Fitting an antibody to a Sphingomonas RelE/ParE toxin

How does a binder grip a surface where charged and greasy side chains sit side by side? It has to cover the hydrocarbon without leaving buried polar groups short of partners. That is the problem posed by this site on a type II toxin-antitoxin system RelE/ParE family toxin from Sphingomonas.

The target sequence: MAEYRLTPRAQRDLDGVFDYTVARWGVAQAMRYTDFIEAACADAAEAPQQAQGCANIRPGYRRRSVEQHVVYFRPTSYGIAVIRILHQRMDATRHL

The starting antibody Fv: VH: QVQLVQSGAEVKKPGSSVKVSCKASGYSITIHLIHWVRQAPGQGLEWIGYISAVEEDTEYNQKFKDKATITADESTNTAYMELSSLRSEDTAVYYCARLSTRAPYWGQGTLVTVSS VL: DIQMTQSPSTLSASVGDRVTITCSASSSIEFLHWYQQKPGKAPKLLIYTADTLQSGVPARFSGSGSGTEFTLTISSLQPDDFATYYCHQSDNDPQTFGQGTKVEVK

This is the structural model for those sequences.
């Protein structure tokens, strides 16, 4: 079964998304929202090459939009490595 | 349902080493990090570091870089921390933990006592 | 590295007292958390993101603050609240804890 694995930076991104969402919309929304993000990671791991490429950011990276965030990852032998989880309004070239 | 179960207490002589285990259940250590934190008797909490299954990278607090070696066994879902060249000041409780506000879980702690 | 400084280091109090603990960060942080620890036990998360109570934590606990200054308050101290309290930042690696505040019976 294909896996996703979070880099330390992606783990920090996910924790930050949770904490930020709690502060704005409460615990229940934060749980549901971060569950959506992790579900999208699992889904991307099953078919990594179907995700959109990241032209002009990093060779070999791909991306998947989830709500207000974008999951940046690279395909691996086990599935995917999640590199960053950034808000859709952030400039990925400055944060990758 | 998530549990972190650590190996039992150890009594060691100066100059020896010890390896503490932390077995995770209910989640995969390859997806989410295990951190190591220590607490010397009567003292506060100190972050030691973690290992990433993605790049097999470790991150250490500089204070512990030459003391601690963090490893993981993905097949048993178990993290390890080895302390080398033990000295009396290494006497402490060592915790493994998932440091996440969404899913905070701590191991029960492993007391390592270093005495002659 | 972001240094976390708690005040006071030790506090003597009686049941029913209002207890206030402060935590200062060496630079501005967004994600500040409070832990309670009793002897022989692992730390327990009480409050996260400055002011949000963890599930199952009594309403007598509250948190406030932002930027570099944060406060944990226990409105009416109970016997179960004699413990050591730590602030913790998760904005940056290395993650860091305050040195702790021991709340002990007077």
């Amino acid at each position: 079964m294909a896996e996703y694995r979070l880099t330390p930076r992606a783990q920090r991104d996910l924790d930050g998304v949770f904490d930020y969402t709690v502060a704005r919309w409460g615990v229940a929304q934060a749980m549901r929202y971060t569950d959506f993000i992790e579900a999208a990671c699992a889904d991307a791991a099953e078919a990594p090459q179907q995700a959109q490429g990241c032209a002009n950011i990093r060779p070999g990276y791909r991306r998947r939009s989830v709500e207000q965030h974008v999951v940046y990852f690279r395909p691996t032998s086990y599935g995917i490595a999640v590199i960053r989880i950034l808000h859709q309004r952030m400039d990925a070239t400055r944060h990758l | 349902q998530v549990q972190l179960v650590q190996s039992g207490a150890e009594v060691k002589k100066p100059g020896s080493s010890v390896k503490v285990s932390c077995k995770a259940s209910g989640y995969s250590i390859t997806i989410h990090l295990i951190h190591w934190v220590r607490q010397a008797p009567g003292q506060g909490l100190e972050w030691i570091g973690y290992i990433s299954a993605v790049e097999e990278d470790t991150e250490y607090n500089q204070k512990f870089k030459d003391k601690a070696t963090i490893t993981a066994d993905e097949s048993t879902n178990t993290a390890y921390m080895e302390l080398s060249s033990l000295r009396s000041e290494d006497t402490a409780v060592y915790y493994c933990a998932r440091l996440s506000t969404r899913a905070p879980y701590w191991g029960q702690g492993t007391l390592v006592t270093v005495s002659s | 590295d972001i240094q976390m400084t708690q005040s006071p280091s030790t506090l003597s109090a009686s049941v029913g007292d209002r207890v206030t603990i402060t935590c200062s960060a060496s630079s501005s942080i967004e994600f500040l958390h409070w832990y309670q620890q009793k002897p022989g036990k692992a730390p327990k998360l009480l409050i996260y993101t400055a002011d949000t109570l963890q599930s199952g934590v009594p309403a007598r606990f509250s948190g406030s603050g932002s930027g570099t200054e944060f406060t944990l308050t226990i409105s009416s101290l109970q016997p179960d609240d004699f413990a050591t309290y730590y602030c913790h930042q998760s904005d940056n690696d290395p993650q860091t804890f305050g040195q702790g505040t021991k709340v002990e019976v007077k």

Numbering runs sequentially along each chain. Binder residues carry a VH or VL label, and unlabelled residues are the target's. Every structure and binding outcome here is computed, not measured. Each design is built on the best one so far, the incumbent, and compared with it.

Q: Is the variant with VH E55P and VL F31Q predicted to bind more strongly than the incumbent?

A: No, about equally, so neither substitution is kept. In CDR-H2, proline trades a glancing contact with R74 for similar ones with T7 and P8. In CDR-L1, phenylalanine rests on G16 and D19, whereas glutamine only brushes D19. Packing on V22 also goes, while VH I31 gains L6.

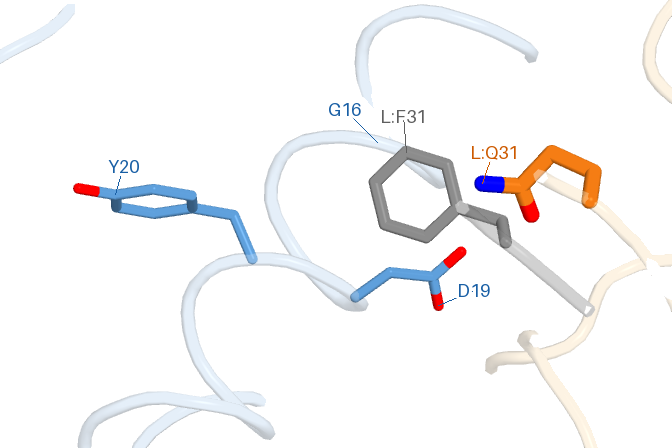
VL F31Q near G16, D19 and Y20, with the old side chain gray, the new one orange and target residues blue. Each close-up shows one of several predicted models, with close polar atoms joined by dashes; the text follows the consensus of the predictions, so the two can differ.

Q: For predicted binding, is VH S100N an upgrade or a downgrade?

A: A downgrade. This CDR-H3 serine hydrogen-bonds to D15 on a target helix. Asparagine can donate such a bond too, but the model finds no reliable placement for this variant, leaving the cause unclear.

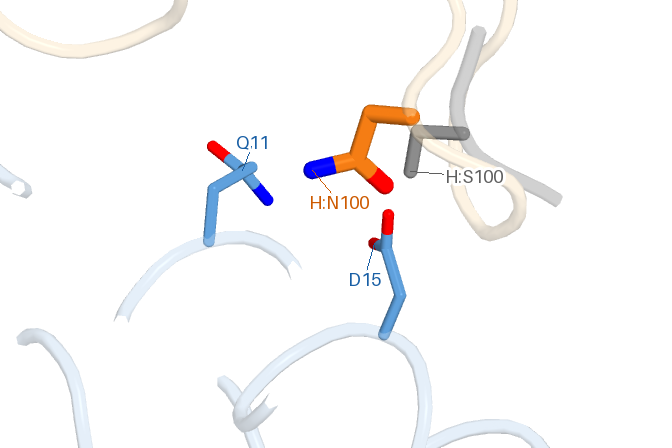
VH S100N beside Q11 and D15.

Q: How do VH R102F and VL T49Y together affect predicted binding strength?

A: It falls sharply, and the modelled complex is uncertain. VH R102, in CDR-H3, packs against F18, M31 and T34, hydrogen-bonds to T34 and forms salt bridges with D35 and E38. Phenylalanine cannot supply those polar bonds. Tyrosine also adds bulk where VL T49 grazes D19 and A23, so the blame cannot be divided.

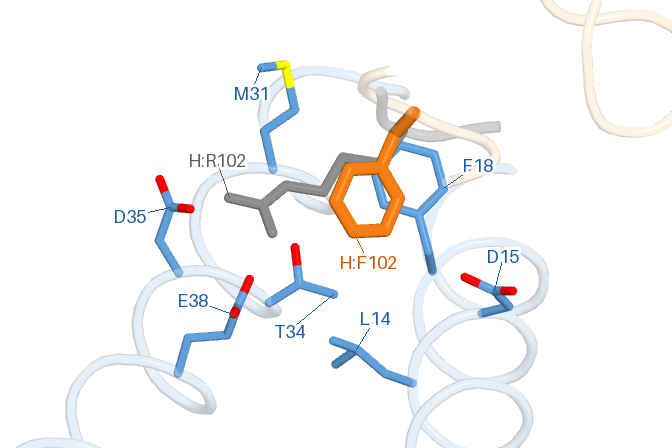
VH R102F among F18, M31, T34, D35 and E38.

Q: Is VL Y48F a predicted improvement or a regression?

A: An improvement, and it becomes the incumbent. This framework tyrosine lies against F18 and V22. Phenylalanine keeps both and adds packing on D19, while VH I31 picks up L6. Shedding the hydroxyl probably suits this largely greasy patch.

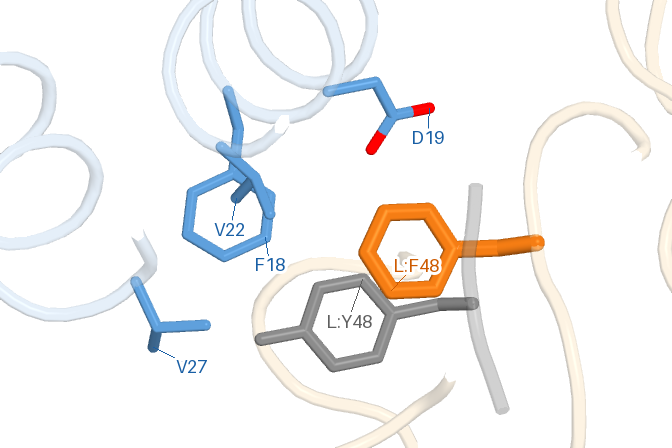
VL Y48F with F18, D19, V22 and V27.

Q: Is VH S100T tolerated without loss of predicted affinity?

A: No, some is lost. Threonine retains a hydroxyl, yet gives up the D15 hydrogen bond and leans on Q11. VH H32 gains a bond to Q11, but VH I31 and VH L33 lose their backbone bonds to it, and VH L33 its packing. The extra methyl may disturb this polar network.

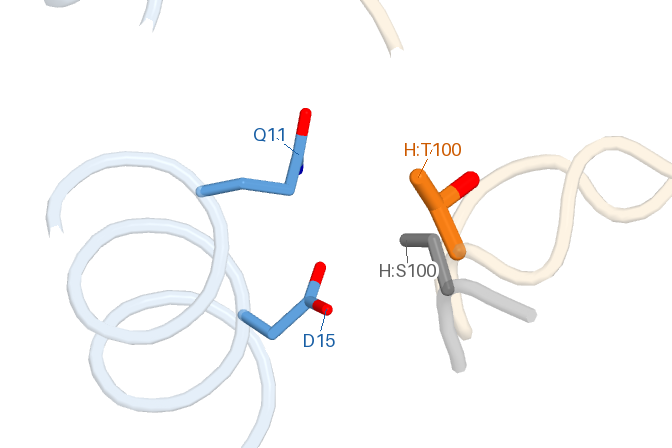
VH S100T beside Q11 and D15.

Q: With VH I31Y, would the modelled binder hold on more firmly?

A: No, far less firmly. This CDR-H1 isoleucine nestles against Y4 and L6 on a target strand, its backbone bonded to Q11. The tyrosine variant yields no dependable pose, perhaps because the ring is too large for the space.

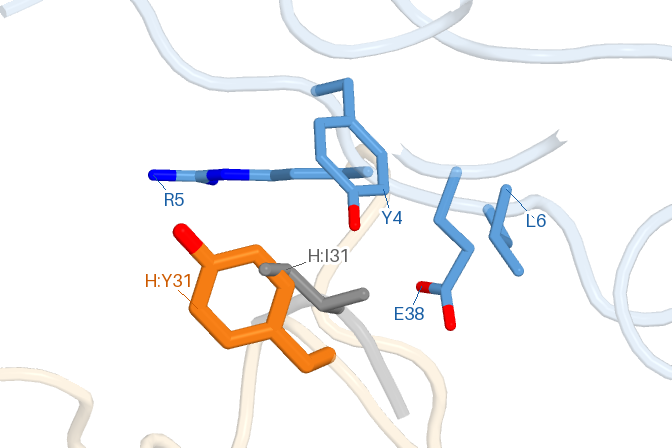
VH I31Y near Y4, R5, L6 and E38.

Q: Is the VH A53L variant predicted to be a stronger binder than the incumbent?

A: Yes, stronger, and it takes over. This CDR-H2 position keeps its backbone hydrogen bond to R5, though it no longer packs there. The gains lie elsewhere: VH V54 packs on L6 and makes a backbone hydrogen bond with Y78, and VH T101 packs on D19. Leucine may help indirectly by settling the loop.

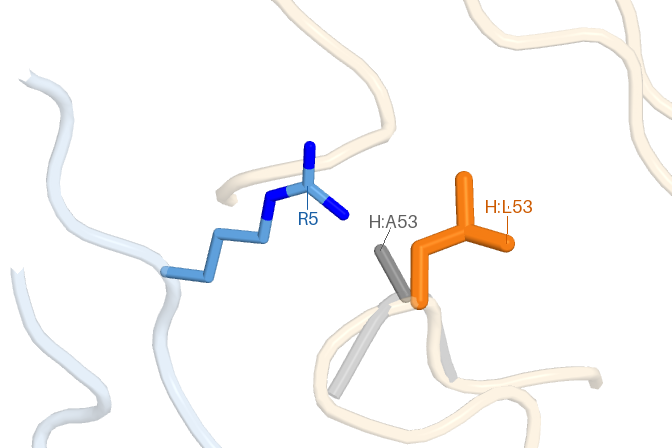
VH A53L next to R5.

Q: Is combining VH T30W with VH S52Y a predicted upgrade or downgrade?

A: A large downgrade. In CDR-H1, tryptophan stays against R5 but drops threonine's hydrogen bond to E3. In CDR-H2, tyrosine touches P8 just as serine does, and VH T101 loses its packing on D19. Two big rings could crowd the interface, but these modest contact changes hardly explain the drop.

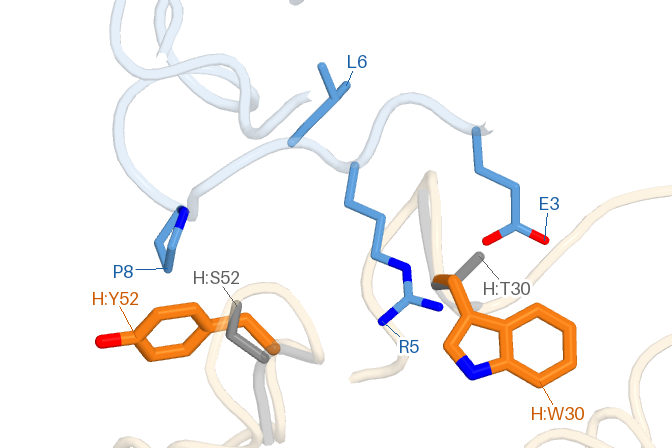
VH T30W and VH S52Y with E3, R5, L6 and P8.

Q: What do VH I31L and VH R102G do to predicted binding strength?

A: They reduce it greatly. Leucine keeps Y4 but loses L6 and the backbone bond to Q11. Glycine makes no lasting contact, forfeiting arginine's packing, hydrogen bond and salt bridges. VH H32 also lets go of E38, and VH L33 of Q11. Either substitution could contribute.

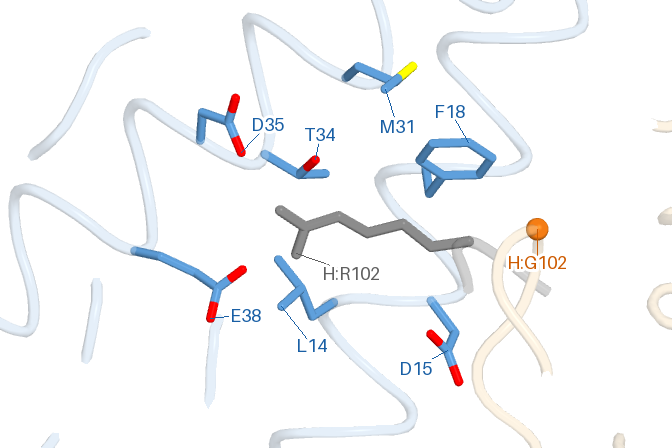
VH R102G among F18, T34, D35 and E38.

Q: Is VH R102G alone a predicted improvement or a regression?

A: A large regression. Glycine merely grazes F18, leaving T34, D35 and E38 without their arginine partner, and VH V54 loses L6 and Y78. Removing this side chain is enough for a heavy loss, so the previous pair says little about VH I31L.

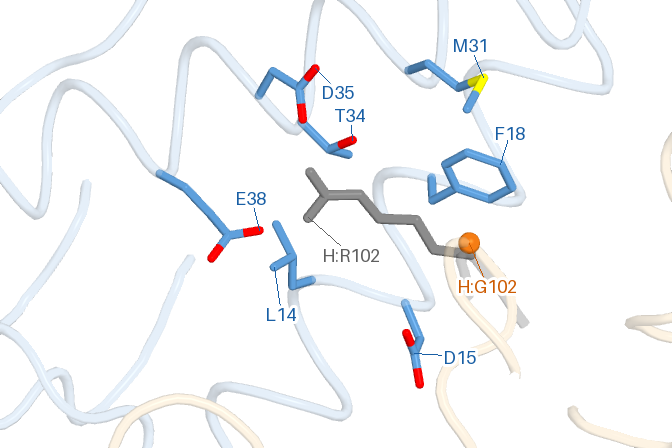
VH R102G with F18, M31, T34, D35 and E38.

Q: Are VH L53W and VH R102M tolerated without loss of predicted affinity?

A: No, affinity drops. Tryptophan loses the backbone bond to R5 and scarcely reaches it. Methionine packs on L14 and F18 but replaces none of arginine's polar bonds. The Y78 bond and VL T49's packing on D19 also disappear. The loss is milder than with glycine, hinting that a long greasy chain does part of arginine's job, though the second substitution clouds the comparison.

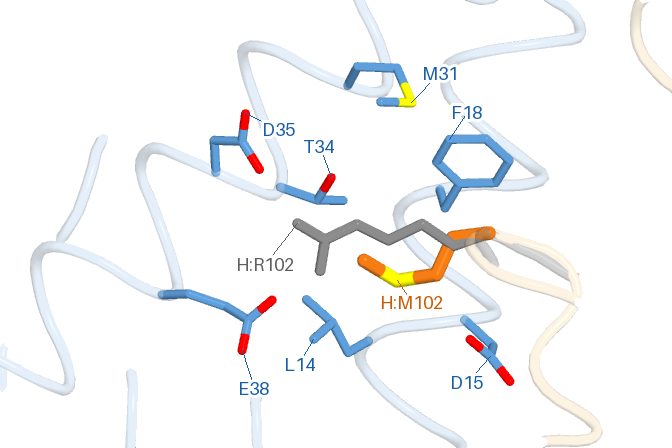
VH R102M among L14, F18, T34, D35 and E38.

Q: With VH T30W alone, would the modelled grip be firmer?

A: No, about as firm, and the incumbent stays. Tryptophan gives up the hydrogen bond to E3 but packs on E3 and R5, and its backbone bonds to that of L6. This apparently even trade points to VH S52Y, alone or in combination, as the trouble in the earlier pair.

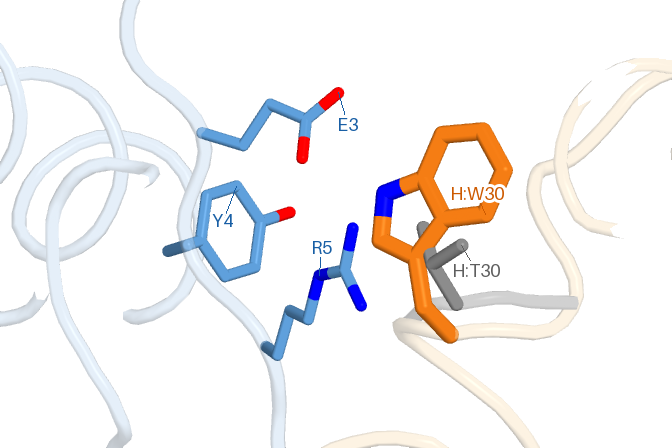
VH T30W beside E3, Y4 and R5.

Q: Is the VH Y50F variant predicted to bind more strongly?

A: No, more weakly. Either ring at this CDR-H2 position sits on P8, but with phenylalanine VH V54 loses its Y78 bond and VL T49 its packing on D19. The hydroxyl shows no target bond of its own, so any role is probably indirect.

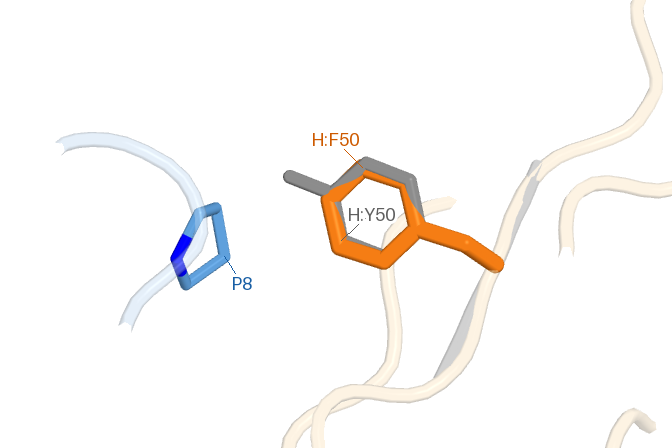
VH Y50F against P8.

Q: For predicted binding, is VH V54E an upgrade or a downgrade?

A: A steep downgrade, with no trustworthy pose. Valine fits against R5, L6 and T7 while its backbone bonds to Y78. Glutamate might seem a natural partner for R5, but this spot probably needs compact, nonpolar packing more than a charge.

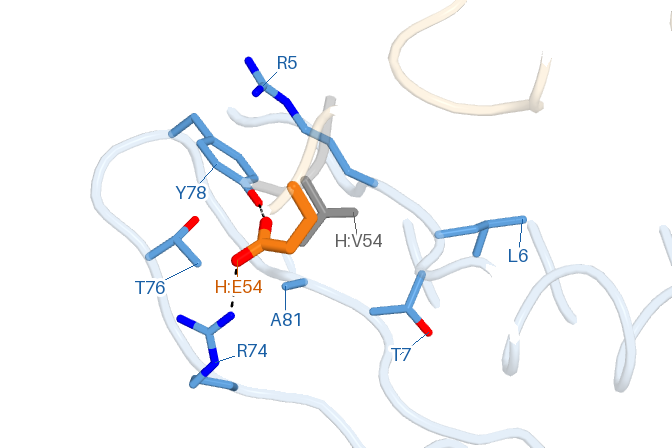
VH V54E near R5, L6, T7, R74 and Y78.

Q: What is the impact of VH H32F with VH S100N on predicted binding strength?

A: It increases, and both substitutions are kept. In CDR-H1, histidine's hydrogen bond to E38 gives way to a phenyl ring packed against L6, Q11, L14 and E38. Asparagine preserves the D15 hydrogen bond and packs there too. VH R102 loses its E38 salt bridge and T34 packing but bonds to the M31 backbone.

The new nonpolar contacts plausibly help, but VH H32F is never tested alone. Since VH S100N fares worse by itself in the starting design, its value seems to depend on its surroundings.

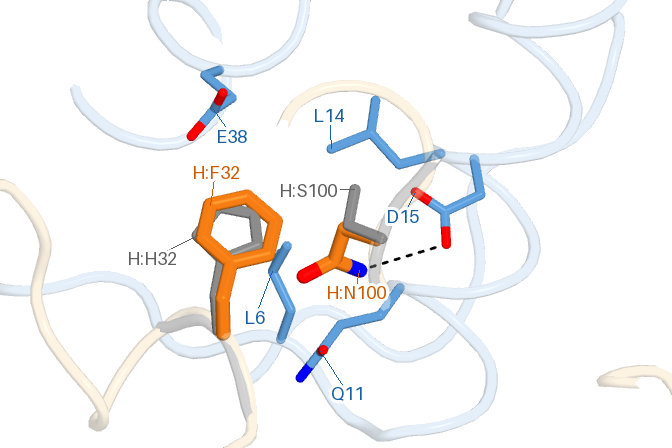
VH H32F and VH S100N with L6, Q11, L14, D15 and E38.

Q: Is VL F31Y a predicted improvement or a regression?

A: Neither; it performs on par and is not adopted. Both rings lie on G16, where the lack of a side chain exposes the helix backbone. The added hydroxyl finds no new partner.

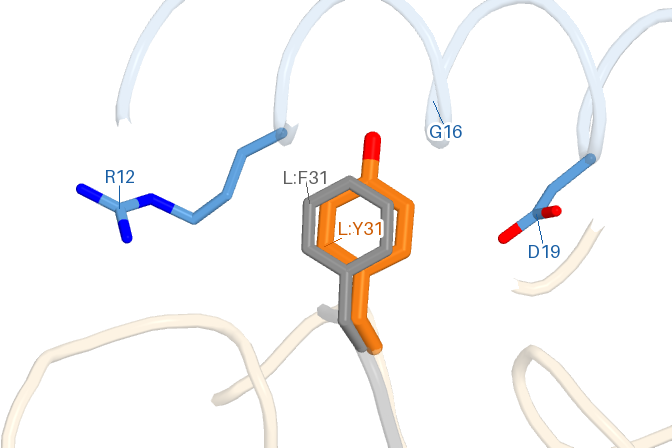
VL F31Y near R12, G16 and D19.

The best design overall carries VH H32F, VH A53L, VH S100N and VL Y48F. It is predicted to bind far better than the start, with a confidently modelled interface.

Its sequence: VH: QVQLVQSGAEVKKPGSSVKVSCKASGYSITIFLIHWVRQAPGQGLEWIGYISLVEEDTEYNQKFKDKATITADESTNTAYMELSSLRSEDTAVYYCARLNTRAPYWGQGTLVTVSS VL: DIQMTQSPSTLSASVGDRVTITCSASSSIEFLHWYQQKPGKAPKLLIFTADTLQSGVPARFSGSGSGTEFTLTISSLQPDDFATYYCHQSDNDPQTFGQGTKVEVK

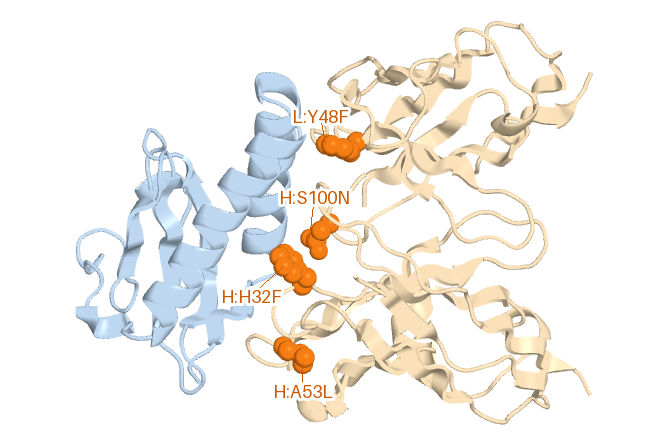
The whole final complex, with the target pale blue, the binder pale orange and side chains that differ from the start as orange spheres.

So what does this target want? Along the strand and helix from Y4 to L14, the predictions favor well-fitted nonpolar side chains: VH I31, VH L53 and VH V54, with backbone hydrogen bonds to Q11, R5 and Y78, and VH F32, supported only in company with VH N100. They also favor VL F48 over F18 and V22, and tyrosine at VH 50 against P8.

The acidic helical surfaces call for hydrogen-bond donors: serine or, in the right setting, asparagine at VH 100 for D15, and VH T101 for D19. Above all, the predictions favor VH R102, whose long chain covers F18 and M31 while its charged tip reaches T34 and D35.

VH 30 and VL 31 look forgiving. The models argue against replacing VH R102, and against glutamate at VH 54, threonine at VH 100, tyrosine at VH 31 and probably tyrosine at VH 52.